Mutational analysis of a nanobody modelled against a YrhA family protein

The starting design is a 120-residue nanobody (VHH) that sits across helices, strands and loops of its target, a YrhA family protein from Bacillales, using all three complementarity-determining regions (CDRs). All structures and outcomes here are computational predictions, and none has been checked by experiment. Residues are numbered sequentially along each chain, not by an antibody scheme.

Target sequence: MFVQVIDITSVNAIEFNGIYLYGIDPDDNYLDIIENNEIWHEVEENKKYLFLGDGNISWYVWDSEIDEFQVLDKPSGEVMETFESCNTMLIEALQTAIN

Starting nanobody: QVQLQESGGGLVQPGGSLRLSCTASESILNILIVGWYRQISGKERELVARIASFNGAADYSDSVKGRFTITRDNTKNTVYLQMNSLKRGDTAVYYCNAKRGPRYREPDIWGQGTQVTVSS

Here is the predicted structure of the unmutated complex.
């Protein structure tokens, strides 16, 4: 098996200026990455994604089939930007929220 | 508070078609999954079809595959269930469901239902 392992254990959830980033935090259930992905994964095609968060105009995901971090447009679902790492994508998302 | 309003039910002959609508009181882009369920008299509510908000990916129960199609119109905050080649076994109350996720106080919202009756 060649499933890429993504290390999500080191990031708490973040809510900042309309951006919601999921994390692992037993005390912050509404941004829990596991609970949110359980719902998204009820639709079979979406199981290929790890959902990392969203904002007013974007969803933030990892596409496990092509090993790519993506910013998807709300409402179209089209890939707007891609990133090589989770940290790069999250930094760009937070920097955009500051502006 | 999000509310869901179903419409489009009615009486139809076998082989006929109906289109159900589920309109949300707020943007469906903030809803993770919208689904149609049905309750056949004397049975538990069962999944018919569901659609994800961002990419339009959909799943169907085996009993409706190829006959029913779920779609969405984000500008009307509405999800449709096109029901073709209807059979008497499709007779049920059809319910719309919205799964909003855990950041909302009411993460799982149901409509009041619309009756579909397939009879000759």

In CDR1, L29 rests on target P75, while L32 and I33 cover target I39 and W40. In CDR2, F54 lies among target W40, Y49, F51, W59 and L72, R50 forms a salt bridge with target E42, and A52, N55, A57 and D59 follow the target from V43 to N46. In CDR3, K99 meets target I39 and E42, P102 lies against target Y30 and N36, and R103 pairs with target D54. Each mutant is made from and compared with the reference, the best design so far, which is initially this one.

1. G101F leaves the modelled interface about as good as before and is not retained. The CDR3 glycine only grazes target I39, whereas phenylalanine reaches target W40 and D54. Covering the aspartate with a nonpolar ring may offset the gain from aromatic packing.

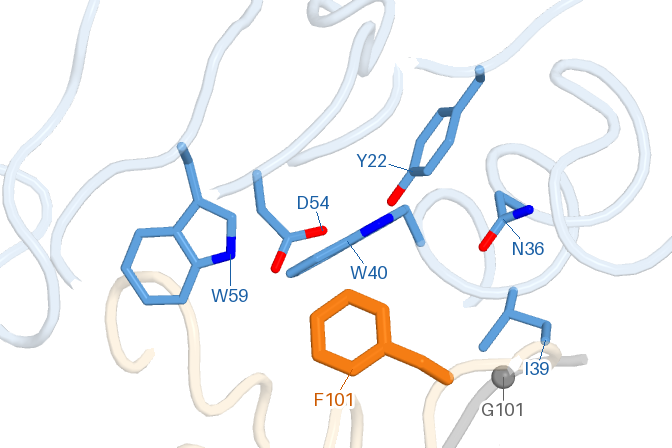
G101F near target W40 and D54, with the old side chain in gray, the new one in orange and target residues in blue. Throughout, dashed lines are the polar contacts of just the one model drawn; some don't hold up in repeat predictions, and the text doesn't count them.

2. S53Q+F54Y+K99F is predicted to impair binding severely. In the reference, S53 skims target W40 and W59, F54 occupies the adjacent hydrophobic pocket, and K99 lies on target I39 and E42. The mutant cannot be placed reliably, and no single mutation can be blamed.

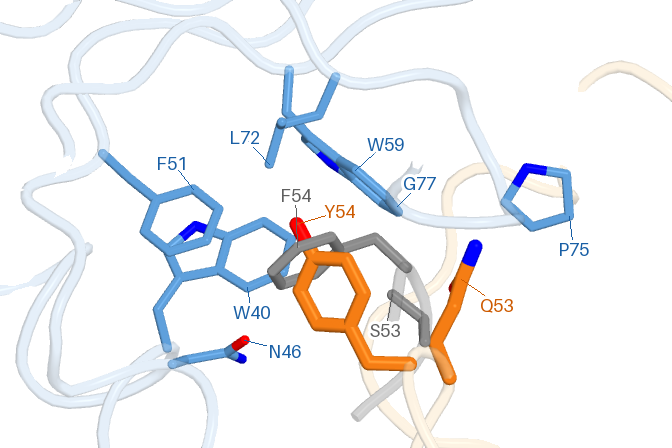
F54Y and S53Q with target W40, F51, W59 and L72.

3. For A57R, the predicted effect is negative. Both side chains contact target E45 from CDR2, but arginine forms no salt bridge with it and brings its positive charge near target K48. Repulsion is a plausible cause.

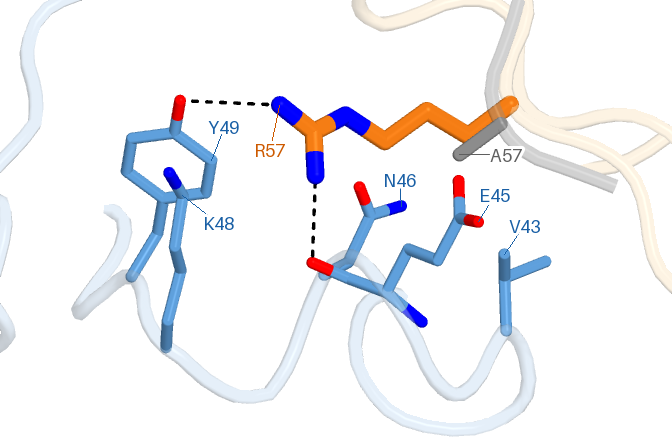
A57R beside target E45 and K48.

4. With F54Y, the modelled interface deteriorates. Tyrosine keeps the pocket contacts of phenylalanine, adding a hydrogen bond to target N46 and a backbone hydrogen bond with target G77. These gains do not explain the result, although burying a hydroxyl among hydrophobic side chains may cost more than the bonds return.

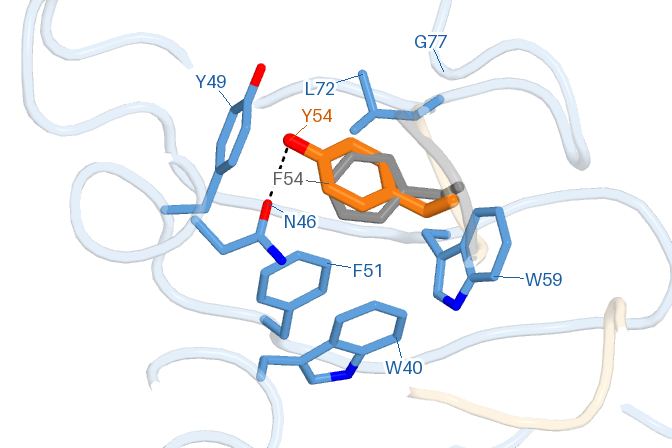
F54Y among target W40, N46, Y49, F51 and G77.

5. A52Y is predicted to be highly damaging. The CDR2 alanine sits directly against target V43, and the tyrosine mutant has no dependable binding geometry. A space that suits a methyl group probably cannot hold an aromatic ring.

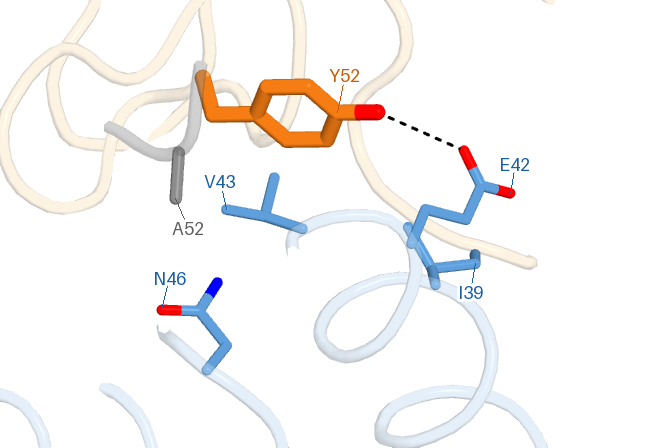
A52Y near target E42, V43 and N46.

6. The predicted effect of D59Y is strongly negative. The CDR2 aspartate touches target V43 and hydrogen-bonds to the backbone of target E44. The mutant's placement is uncertain, but the much longer tyrosine seems unlikely to reproduce that close polar contact.

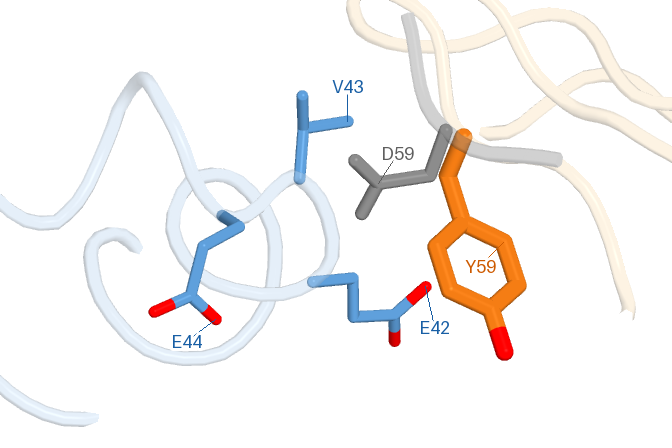
D59Y with target E42, V43 and E44.

7. L32F is predicted to improve binding, and this mutant becomes the reference. Phenylalanine preserves the CDR1 packing on target I39 and W40 and extends it to target N36, suggesting that a broad ring covers this helical surface better. Binder R103 also no longer sits near the like-charged target K74.

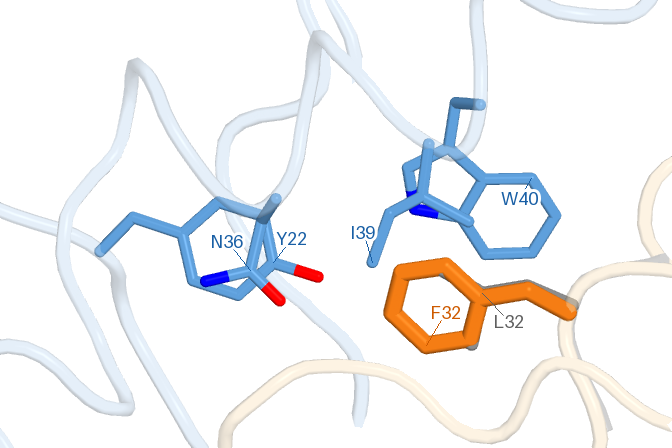
L32F against target N36, I39 and W40.

8. The modelled interface deteriorates sharply with F54M+N55G+A57W. These CDR2 mutations remove the ring from the pocket, delete the side chain that hydrogen-bonds to target N46, and add bulk beside target E45. Any of them could contribute, and no trustworthy pose is available to distinguish them.

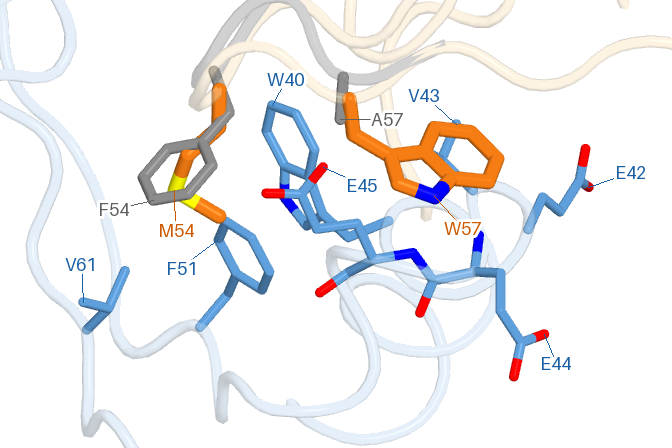
F54M and A57W, with the mutant laid onto the earlier design's pose, near target W40, E45, F51 and V61.

9. F32Y+S53P+R103N is predicted to be very damaging. In the reference, F32 covers the target helix, S53 borders the pocket, and R103 lies on target Y20 and Y30 while pairing with target D54. Asparagine cannot keep that salt bridge, and proline may distort CDR2, but the new contacts are unresolved and the effects inseparable.

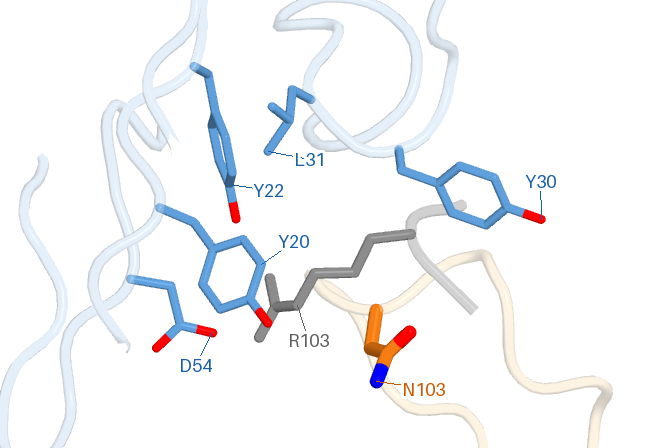
R103N with target Y20, Y30 and D54.

10. With R100L+R105P+E106G, the modelled interface improves greatly, and all three mutations join L32F in the reference. None of the original CDR3 residues touches the target consistently. Afterwards, P105 packs against target Y30, L100 brushes target I39, and G106 still has no stable partner. Binder K99 gains a salt bridge with target E42, binder P102 leaves target N36 and gains target Y20 and L31, and binder R103 releases target Y30. The loop appears to settle into a better fit, though the credit belongs to the set as a whole.

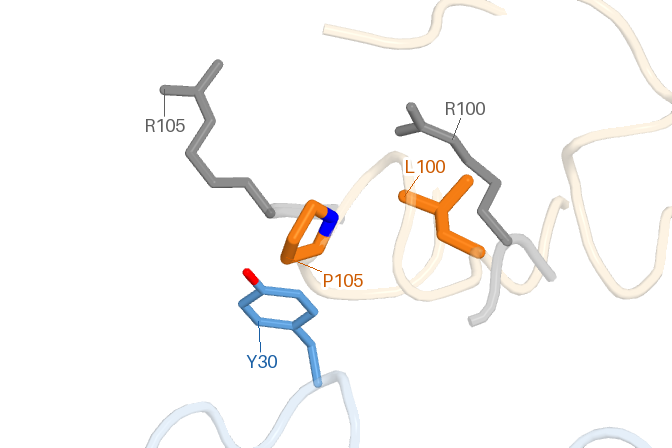
R105P and R100L with target Y30.

11. F32Y+S53M+A57H is predicted to impair binding. Y32 exchanges packing on target N36 for a hydrogen bond and reaches target W59. M53 remains marginal, like the serine, while H57 keeps target E45 and adds a hydrogen bond to target N46. Elsewhere, binder N30 loses its hydrogen bond to target K74, and binder I33 and R50 lose contact with target V43. These losses may outweigh the new bonds.

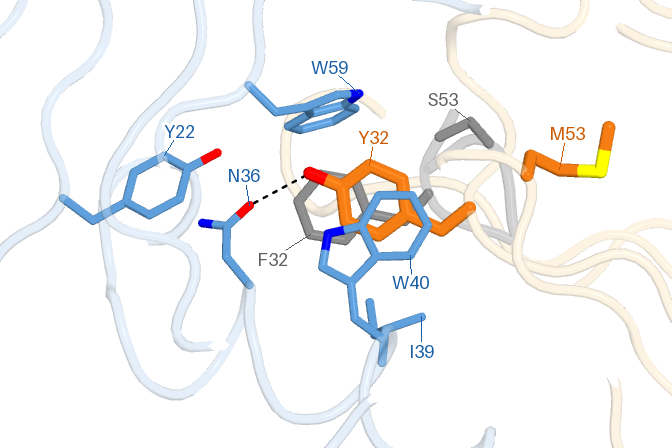
F32Y and S53M near target N36, I39, W40 and W59.

12. L29V has a negative predicted effect. Valine retains the CDR1 leucine's contacts with target W59 and P75 and adds target K74, while binder P102 loses target L31. The contacts offer no clear explanation, though the shorter, beta-branched side chain may fit less well.

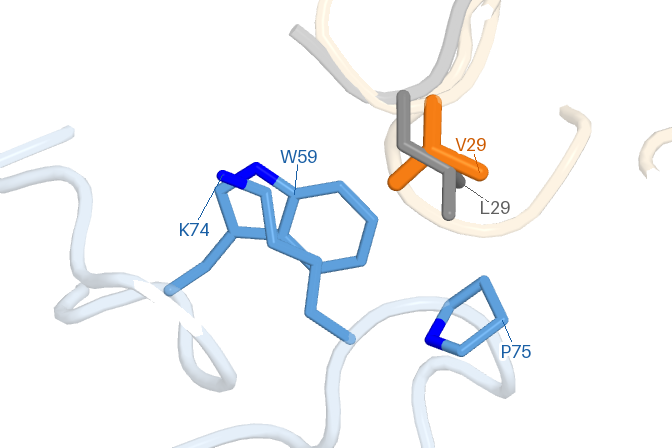
L29V beside target W59, K74 and P75.

13. For F32I+S53K+P102D, the predicted effect is strongly negative. The mutant loses the ring over target N36, I39 and W40, gains a charge at the pocket rim, and puts a carboxylate where proline lay against target Y20, Y30 and L31. Such largely nonpolar surroundings should disfavor charges, but no reliable complex emerges and the cause is not isolated.

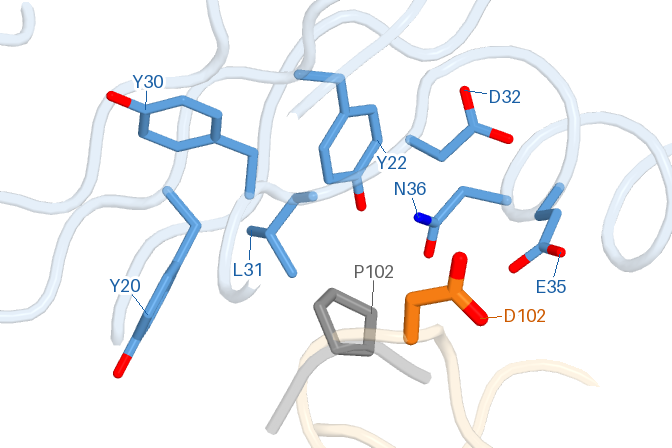
P102D among target Y20, Y30, L31 and N36.

14. S53N is predicted to impair binding greatly. Serine lightly touches target W40 and W59, and asparagine is equally peripheral at target W40 and P75. Other binder residues shift, however: F32 loses target N36, I33 trades target V43 for E42, and F54 loses target V61 while gaining target N46 and G77. The shifts of F54 toward N46 and G77 and of I33 off V43 also occur in the mutant containing S53M, suggesting that extra bulk here changes how the nanobody seats.

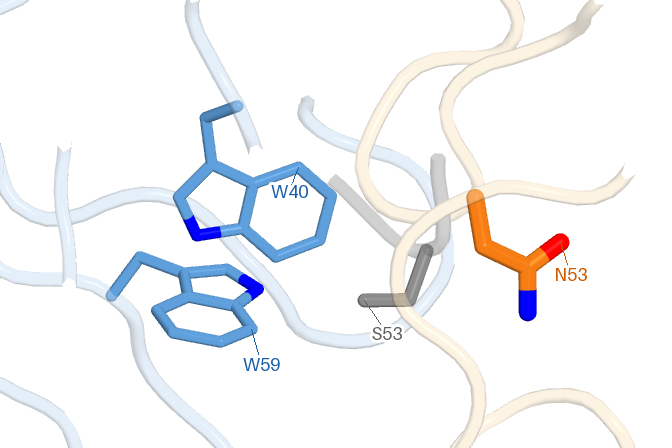
S53N next to target W40 and W59.

15. A58E is predicted to be tolerated, with no clear gain, so the reference is unchanged. Alanine and glutamate both make only glancing contact with target V43, which probably leaves this CDR2 side chain free to face solvent.

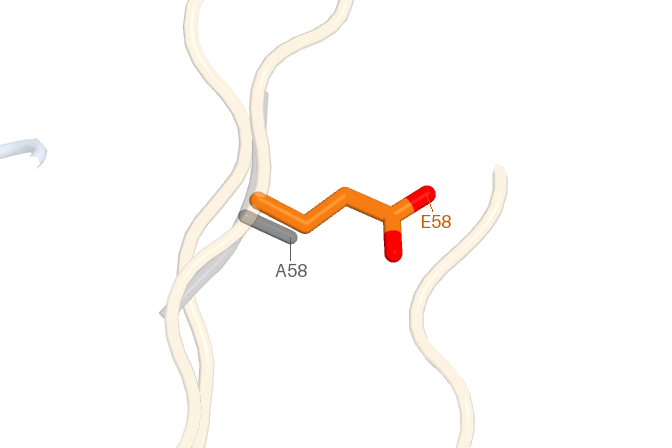
A58E, with no target residue close enough to be drawn.

16. P105V makes the modelled interface deteriorate markedly. Proline rests on target Y30, whereas valine finds no lasting contact. Binder P102 also moves from target Y20 and L31 to N36 and I39, and binder N30 loses its bond to target K74. This partly reverses the CDR3 rearrangement of mutant 10, implying that proline supports the loop's shape as well as its packing.

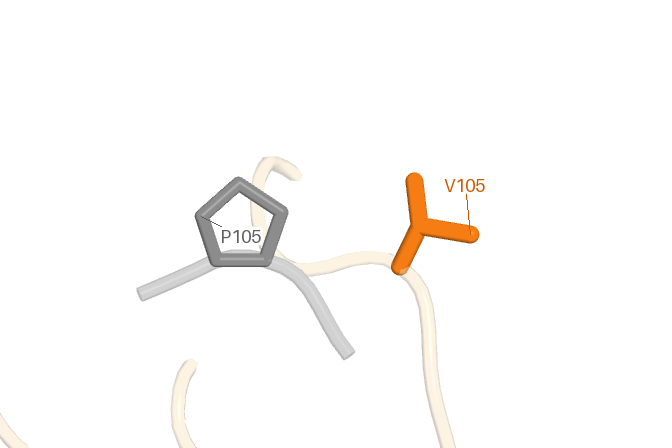
P105V, with the old binder laid onto the new pose and no target residue near enough to be drawn.

17. F54Y, now made in the current reference, is predicted to be severely damaging. Phenylalanine here contacts target W40, Y49, F51, W59, V61 and L72, while the tyrosine mutant adopts no convincing pose. As in mutant 4, the pocket appears to disfavor the added hydroxyl.

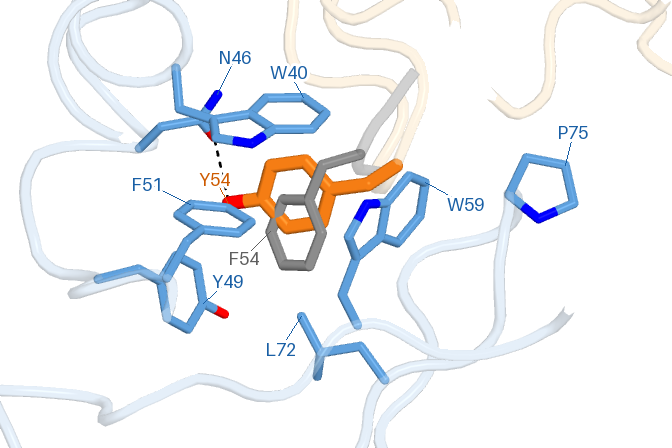
F54Y with target W40, Y49, F51, W59 and L72.

18. R50G+F54E+N55Q has a large negative predicted effect. Glycine removes the arginine's salt bridge to target E42 and its hydrogen bond to that residue's backbone, and glutamate replaces the pocket ring with a charge. N55 only skirts target Y49, W59 and G77 in this reference. The first two mutations are the likelier causes on chemical grounds, but the mutant cannot be positioned with confidence.

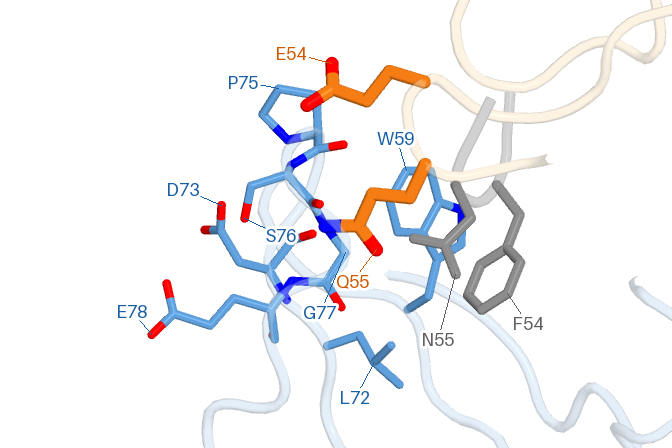
F54E and N55Q, with the mutant laid onto the earlier design's pose, near target W59, L72 and G77.

19. F54L+N55V+P105D is predicted to impair binding substantially. Leucine offers the pocket less surface than phenylalanine, valine replaces a lightly engaged asparagine, and aspartate displaces the proline on target Y30. The new contacts cannot be established, and although the result agrees with the sensitivity of binder positions 54 and 105, it does not separate them.

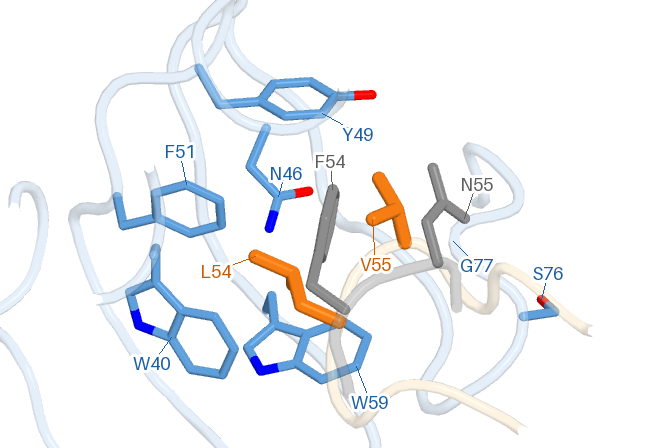
F54L and N55V near target W40, Y49, F51 and W59.

The best design overall is mutant 10, which carries L32F+R100L+R105P+E106G. Its interface is confidently modelled and is predicted to be far better than that of the starting design.

Final nanobody: QVQLQESGGGLVQPGGSLRLSCTASESILNIFIVGWYRQISGKERELVARIASFNGAADYSDSVKGRFTITRDNTKNTVYLQMNSLKRGDTAVYYCNAKLGPRYPGPDIWGQGTQVTVSS

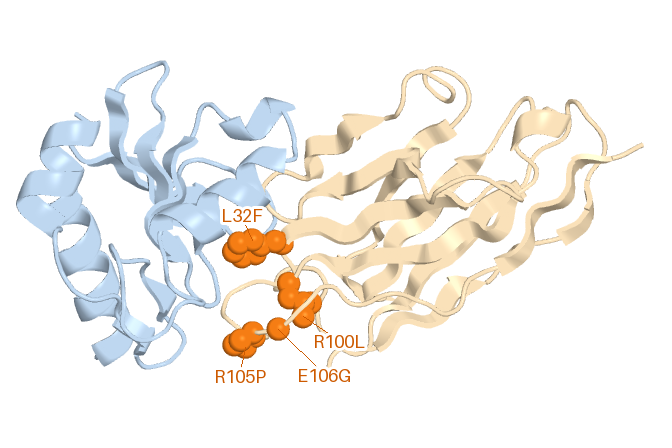
The final complex, with the target in pale blue, the binder in pale orange and side chains that differ from the start as orange spheres.

Against this target, the predictions favor phenylalanine at binder position 54, in the pocket lined by target W40, Y49, F51, W59, V61 and L72, and another at position 32, over target N36, I39 and W40. Leucine is preferred to valine at position 29, beside target W59 and P75. The favored CDR3 lays P102 and P105 on the target's Y20, Y30 and L31 patch, with direct support for P105, while L100 and G106 are untested individually. Polar contacts surround this packing: binder R50 and K99 pair with target E42, binder R103 with target D54, and binder D59 with the backbone of target E44. Of these, only D59 is probed alone.

The predictions also favor keeping binder positions 52 and 53 small, whereas position 58 accepts glutamate. They argue against tyrosine at 54 or 59, arginine at 57 near target K48, and the pursuit of extra hydrogen bonds at the expense of the existing hydrophobic fit.